Client: The target is ribosomal silencing factor RsfS from Clostridia: MESNQNLAEEIGRLIDSKKGDDIVILDLRGISSVADYFVIASGNSDRQVVAIADHVEDELAKHGIYSKYKDGMKTGRWVVIDYHDILVHIFHKEERDYYNLERLWNDAKKIVLTVDSKGSIHYN

The starting nanobody, numbered sequentially along its chain, is: QVQLVESGGGLVQAGGSLRLSCAASGNIFGPATMGWYRQTPGSQRELVATILLIVGVVAGNTNYVDSVKGRFTISGDNAKNTVYLQMSSLKPEDTAVYYCNLAIKKLDDGGSRDYWGQGTQVTVSS

Backbone model:
């Protein structure tokens, strides 16, 4: 049972509920000590990026889960939220391709999330 | 909260080699540079070499001060969150305390959060 994987997936559902796009989970266990997982997603505007980040934080706080660090909220171009073993990356769509975290971490197991109308996660 | 652990300094004869290591613990958010500065008594710290990281992954962009080009090589090991400075053809002028630096770009304002190692002495005898 992977409690951090379950948390990463819940973050993916929260991002999807705010219409975040291209939601990807990278599994870094055994590859890097920087985190167990990345959750990576895109928003279509700086305001949507900030709204997604706020939503993730607000919902997780209801369950006593608080971020350790956050940066990027003022610009809304790249927001990073640190949940200790999980790093959440919410990009404006233009910045997503420029930094290309998936290419930099191409050895990581990649889980592309599709959330159906029932809230169920489908892997590609 | 990032901590830097340096190793690899020491005494070496001119023409010799040393390899410095710097391991970072903690999360590196966004773009950052990691690298080495050196200082002699009475002088300001001088940049020696840096390498670009993007969320802890070496992106390959390096920068060197002219006096070490061709003699020093900075590299990284993404699996260990560690950068190395391979110093070759050492000269007495390279004698200094070498400090590891990590500078993480602040995404909102373009500044950086800087972290420094404790420093390691490199002494090159003639």
């Amino acid at each position: 049972m992977e409690s951090n994987q379950n948390l990463a997936e819940e973050i993916g559902r929260l991002i999807d509920s705010k219409k975040g796009d291209d939601i990807v989970i990278l599994d870094l266990r055994g590859i890097s000590s920087v985190a167990d997982y990345f959750v990576i997603a895109s928003g279509n505007s700086d305001r949507q990026v900030v709204a997604i980040a706020d939503h993730v934080e607000d919902e997780l706080a209801k369950h006593g889960i608080y971020s350790k660090y956050k940066d990027g909220m003022k610009t809304g171009r790249w927001v990073v939220i640190d949940y200790h073993d999980i790093l959440v990356h919410i990009f404006h769509k233009e910045e997503r391709d420029y930094y290309n975290l998936e290419r930099l971490w191409n050895d990581a197991k990649k889980i592309v999330l599709t959330v159906d109308s029932k809230g169920s996660i489908h892997y590609n | 909260q990032v901590q830097l652990v340096e190793s690899g300094g020491g005494l070496v004869q001119a023409g010799g080699s040393l390899r410095l290591s710097c391991a970072a613990s903690g999360n590196i958010f966004g773009p950052a540079t990691m690298g080495w500065y050196r200082q002699t008594p009475g002088s300001q710290r001088e940049l020696v070499a840096t390498i670009l990281l993007i969320v802890g992954v070496v992106a390959g962009n390096t920068n060197y001060v002219d006096s070490v080009k061709g003699r020093f090589t900075i590299s990284g090991d993404n699996a260990k969150n560690t950068v190395y400075l391979q110093m070759s053809s050492l000269k007495p002028e390279d004698t200094a305390v070498y400090y590891c630096n990590l500078a993480i770009k602040k995404l909102d304002d373009g500044g950086s959060r800087d972290y420094w190692g404790q420093g390691t002495q490199v002494t090159v005898s003639s």

Consultant: All structures and binding outcomes here are computed predictions, with no experiment behind them.

Client: Say what p.Gly30Ile, in the binder's CDR1, does to the interaction.

Consultant: It is predicted to loosen it, so the starting design remains the current lead. Gly30 only grazes target Trp78, and the isoleucine variant has no reliable pose. A branched side chain may crowd the loop or restrict a backbone shape that glycine allows.

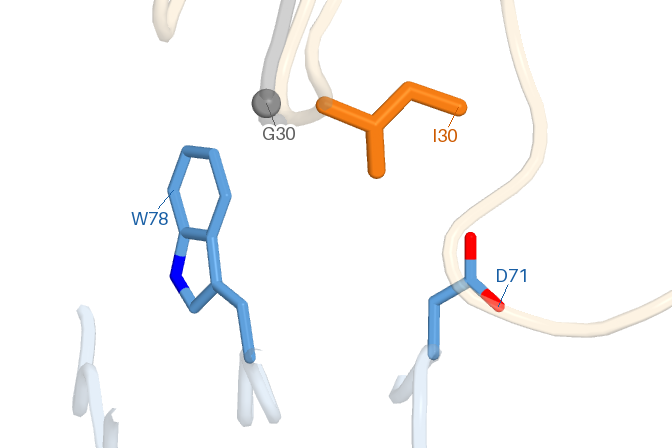
The p.Gly30Ile change near target Asp71 and Trp78, with the old residue gray, the new one orange and target residues blue. Each close-up shows one of several predicted models, with close polar atoms joined by dashes; the text counts only contacts that most of the models share.

Client: Is weaker binding predicted with p.Asp108Arg, in CDR3?

Consultant: Yes, far weaker binding is predicted. Asp108 hydrogen-bonds to the backbone of the target loop from Gly72 to Thr75, and makes a backbone hydrogen bond to target Asp71. The variant cannot be placed with confidence. Arginine's long, hydrogen-donating side chain probably cannot replace a compact acceptor.

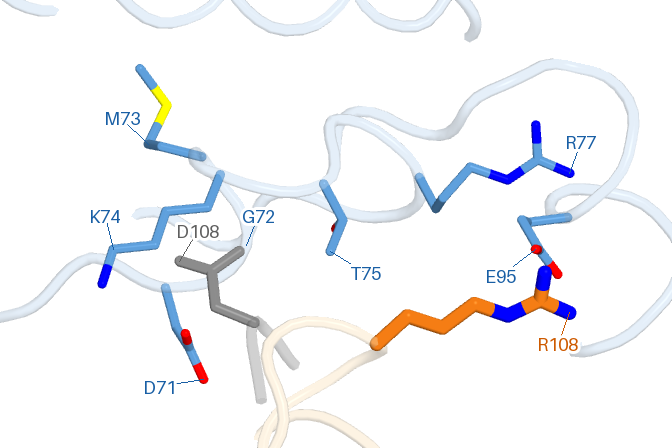
The p.Asp108Arg variant laid onto the earlier pose, beside target Asp71 through Thr75.

Client: Real talk, is p.Val55Gly in CDR2 bad news for binding?

Consultant: Yes, predicted binding suffers badly. Val55 nestles against target Phe38, Trp78, His89 and Leu101. No convincing pose emerges with glycine, which presumably leaves this largely hydrophobic patch unfilled.

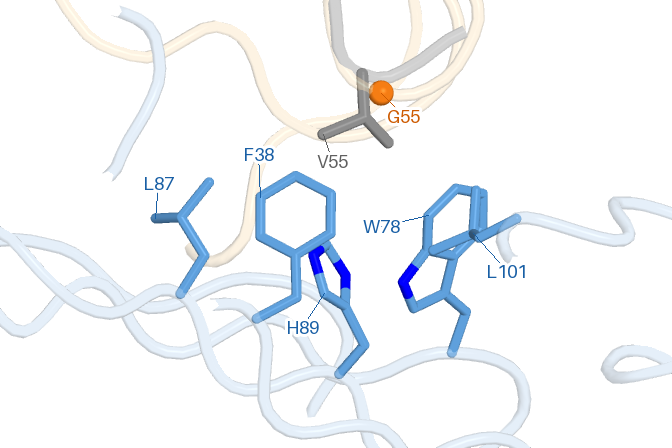
The p.Val55Gly variant overlaid on the earlier pose, with target Phe38, Trp78, His89 and Leu101.

Client: What does p.Gly30Phe do to the interaction?

Consultant: It loosens the modelled interaction greatly. Glycine's light touch on target Trp78 might suggest room for aromatic stacking, but no dependable arrangement appears. The ring may simply not fit.

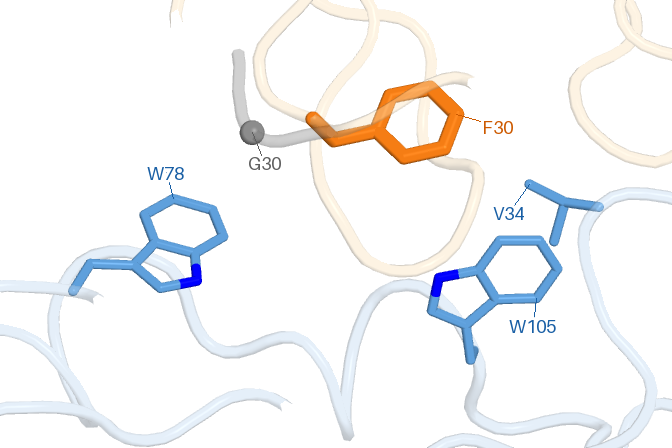
The p.Gly30Phe variant superimposed on the earlier pose, near target Val34, Trp78 and Trp105.

Client: Is p.Leu107Tyr, in CDR3, expected to bind less well than the current lead?

Consultant: Yes, weaker binding is expected. Leu107 rests against target Asp71 and Trp78, with a backbone hydrogen bond to Asp71. Tyrosine's placement is uncertain, but its larger, stiffer side chain could push that backbone out of line.

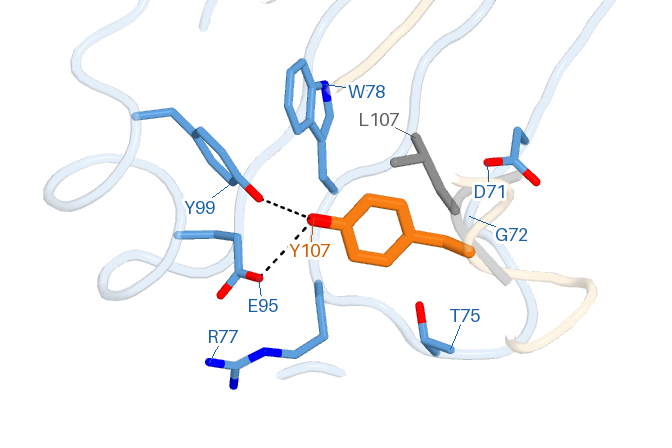
The p.Leu107Tyr change near target Asp71, Thr75 and Trp78.

Client: Is p.Asp108Tyr bad news?

Consultant: Yes, computed binding suffers. Aspartate's hydrogen bonds to the target's Gly72 to Thr75 loop give way to an unresolved pose. A bulky phenol seems a poor substitute for a carboxylate, whose two oxygens can accept several bonds in a small space.

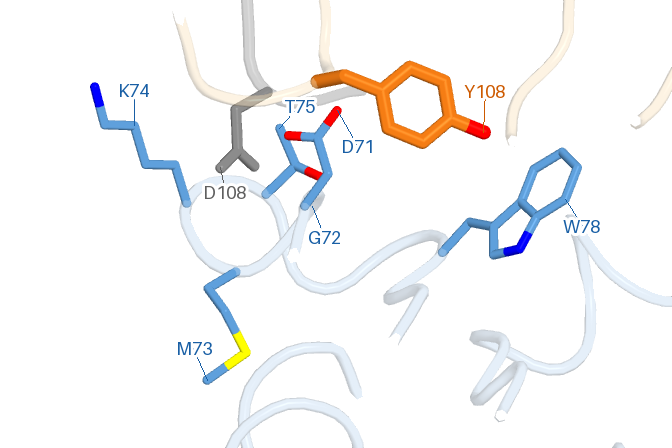
The p.Asp108Tyr change beside target Asp71 through Thr75 and Trp78.

Client: Say what p.Pro31Phe, in CDR1, does to the interaction.

Consultant: It is predicted to loosen it sharply. Pro31 lies against target Trp78 and Tyr99, whereas the variant finds no trustworthy fit. Proline sits well on aromatic faces and restrains the backbone, and phenylalanine may sacrifice both the snug fit and the restraint.

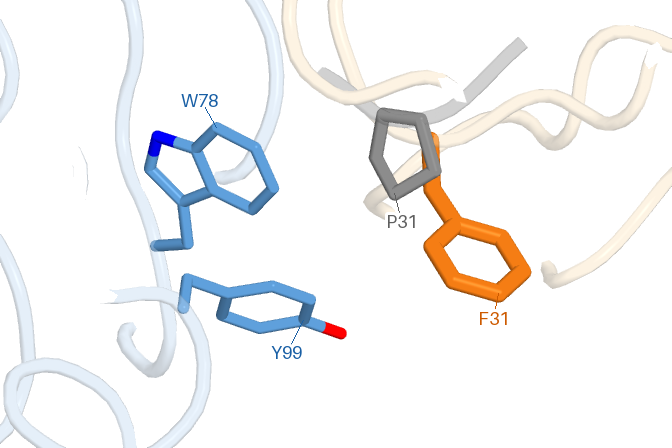
The p.Pro31Phe change with target Trp78 and Tyr99.

Client: Is weaker binding expected from p.Gly30Tyr?

Consultant: Yes, much weaker binding is expected. Where glycine just brushes target Trp78, tyrosine yields no credible pose. Together with isoleucine and phenylalanine, this suggests that the position tolerates bulk poorly, even with a polar tip.

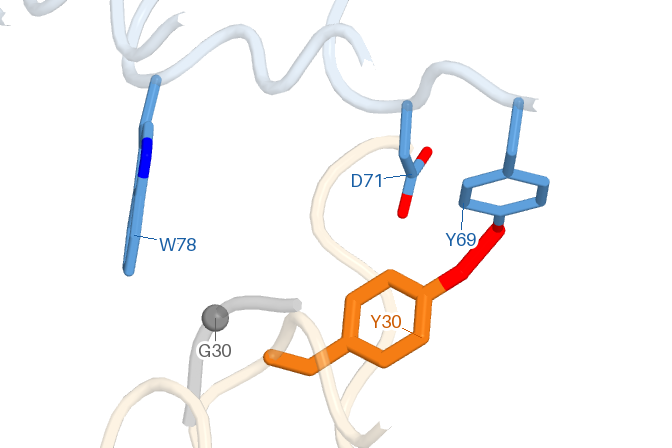
The p.Gly30Tyr change near target Tyr69, Asp71 and Trp78.

Client: Frankly, does p.Pro31Tyr hurt?

Consultant: Yes, predicted binding falls, though less than with phenylalanine. Proline's fit against target Trp78 and Tyr99 again seems hard to replace with a large ring. Neither variant has a secure pose, so contacts cannot explain their difference.

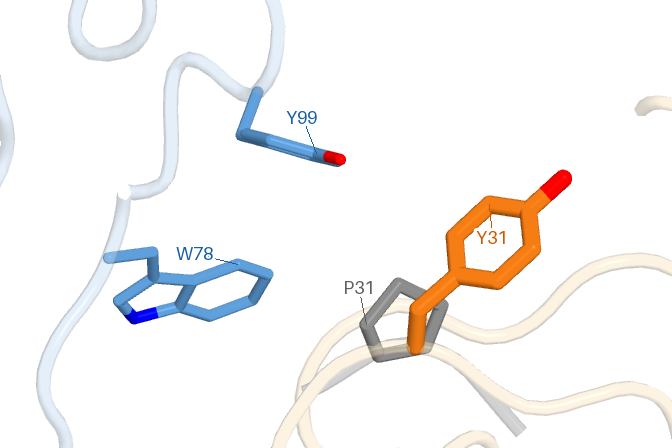
The p.Pro31Tyr change beside target Trp78 and Tyr99.

Client: What does p.Asp108His do to the interaction?

Consultant: It weakens the computed interaction severely. Aspartate fits against target Gly72 and Lys74 while bonding to their loop, and the histidine variant has no settled position. Imidazole can accept a hydrogen bond, but probably cannot reproduce that whole network.

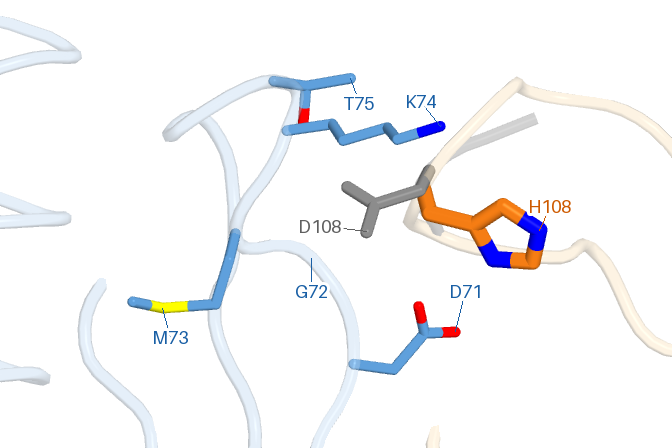
The p.Asp108His change alongside target Asp71 through Thr75.

Client: Would p.Asp108Lys be expected to bind less well than the current lead?

Consultant: Yes, far weaker binding is expected. Asp108 sits near the like charge of target Asp71, so a positive residue looks attractive on paper. Yet lysine, like arginine, gives no reliable pose. The loop hydrogen bonds apparently outweigh any repulsion.

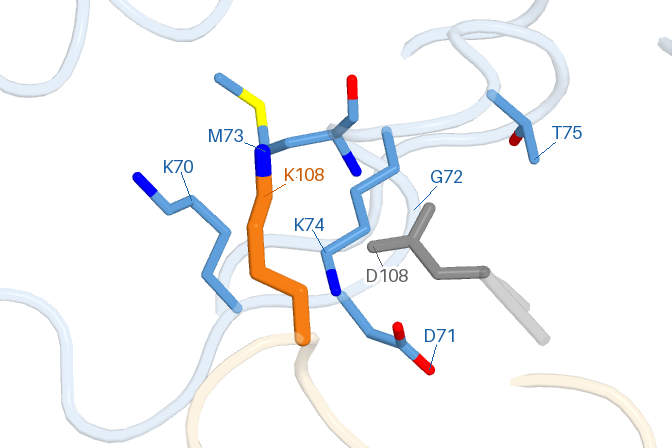
The p.Asp108Lys variant laid onto the earlier pose, beside target Lys70 through Thr75.

Client: Real talk, is p.Phe29Asn in CDR1 bad news?

Consultant: Yes, predicted binding drops steeply, and the starting design is still the current lead. Phe29 presses against target Tyr69, Val80, Asp82 and Leu87, all on strands. Asparagine leaves the pose undetermined, and is likely too small and polar to cover that surface.

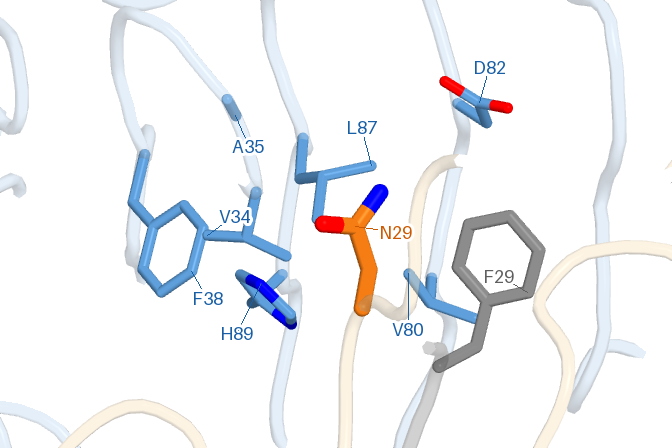
The p.Phe29Asn variant overlaid on the earlier pose, near target Val80, Asp82 and Leu87.

Client: Say what p.Val55Met does to the interaction.

Consultant: It is predicted to tighten it, and this variant becomes the current lead. Methionine keeps valine's contacts with target Trp78, His89 and Leu101 but drops Phe38, while binder Asp108 loses its hydrogen bond to target Thr75. A flexible hydrophobic chain may settle in better, though the contacts alone do not explain the gain.

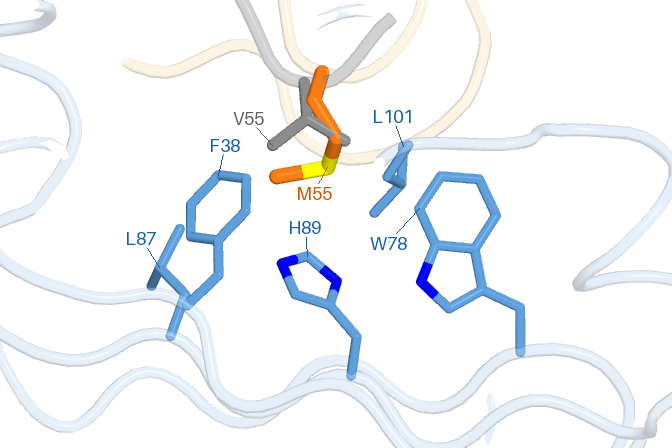
The p.Val55Met change among target Phe38, Trp78, His89 and Leu101.

Client: Is weaker binding predicted on adding p.Phe29Tyr?

Consultant: No, better binding is predicted, and Tyr29 joins Met55 in the current lead. The ring still meets target Tyr69, Val80 and Asp82, leaves Leu87, and gains a hydrogen bond to Asp82. Elsewhere, binder Lys106 forms a salt bridge with target Asp71, and Met55 loses touch with target Leu101. Keeping the ring while offering the carboxylate a hydroxyl plausibly helps.

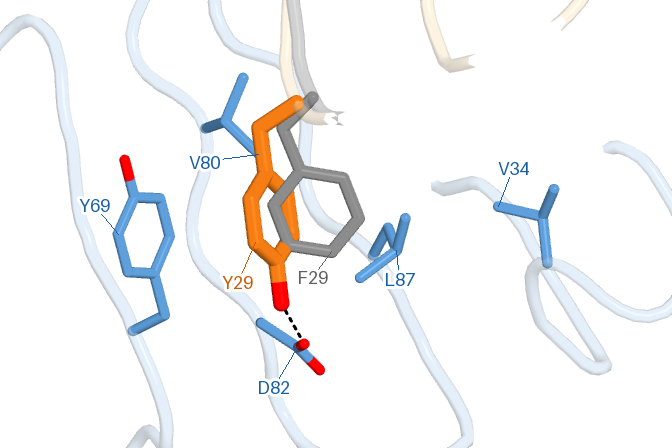
The p.Phe29Tyr change with target Tyr69, Val80, Asp82 and Leu87.

Client: Is p.Val57Gln, in CDR2, bad news for binding?

Consultant: No, good news: predicted binding rises, and the current lead takes this change too. Both valine and glutamine lean on target Trp105, so the contacts offer no clear reason. Glutamine might lie along the ring while presenting its amide to water.

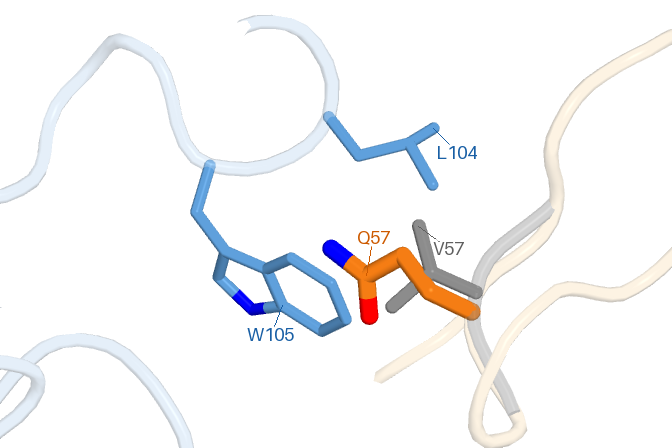
The p.Val57Gln change near target Leu104 and Trp105.

Client: What does p.Met55Tyr do to the interaction?

Consultant: It loosens the modelled interaction, so this step is not kept. In the current lead, Met55 touches target Trp78, Val80, His89 and Trp105. Tyrosine trades Val80 and Trp105 for Phe38 and Leu87. Binder Asn27 gains a hydrogen bond to target Ser33, and both Asn27 and Tyr29 reach target Val34. However, Tyr29 loses target Tyr69 and Asp82, hydrogen bond included. The rigid ring at 55 may displace CDR1 from a better position.

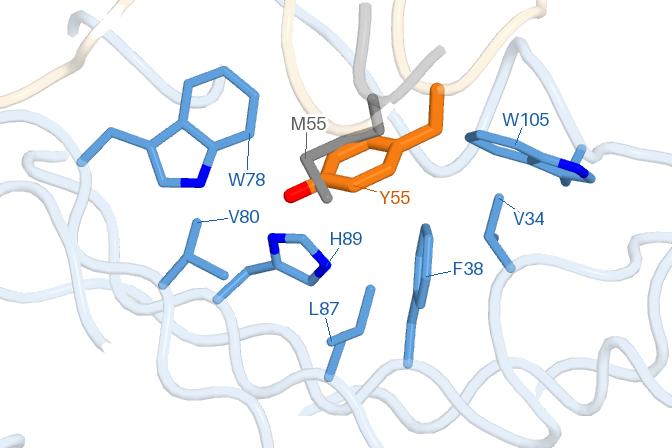
The p.Met55Tyr change among target Phe38, Trp78, Val80, Leu87, His89 and Trp105.

Client: Which design is best overall?

Consultant: The one carrying p.Phe29Tyr/p.Val55Met/p.Val57Gln, which has a confidently modelled interface and is predicted to bind far better than the start: QVQLVESGGGLVQAGGSLRLSCAASGNIYGPATMGWYRQTPGSQRELVATILLIMGQVAGNTNYVDSVKGRFTISGDNAKNTVYLQMSSLKPEDTAVYYCNLAIKKLDDGGSRDYWGQGTQVTVSS

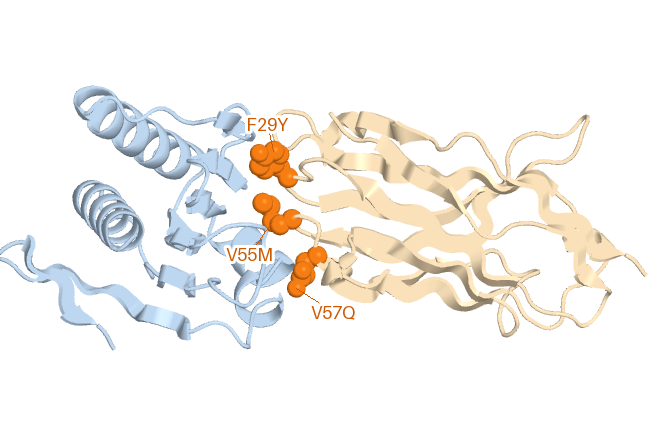
The whole final complex, with the target pale blue, the binder pale orange and the side chains of p.Phe29Tyr/p.Val55Met/p.Val57Gln as orange spheres.

Client: What does this target want from a binder?

Consultant: The predictions favor close hydrophobic packing around target Trp78, supplied by binder Pro31, Ile54, Met55 and Leu107, with flexible methionine preferred at 55. They favor an aromatic ring at 29 that can hydrogen-bond to target Asp82, and glutamine over valine at 57, against target Trp105.

In CDR3, they favor aspartate at 108 to hold the backbone of target Gly72 to Lys74. Binder Lys106 pairs with target Asp71, although neither Lys106 nor Ile54 is tested by a change.

They argue against bulk at 30, aromatic replacements at 31 and 107, asparagine at 29, glycine or tyrosine at 55, and giving up Asp108's hydrogen bonds for a ring or a seemingly complementary positive charge.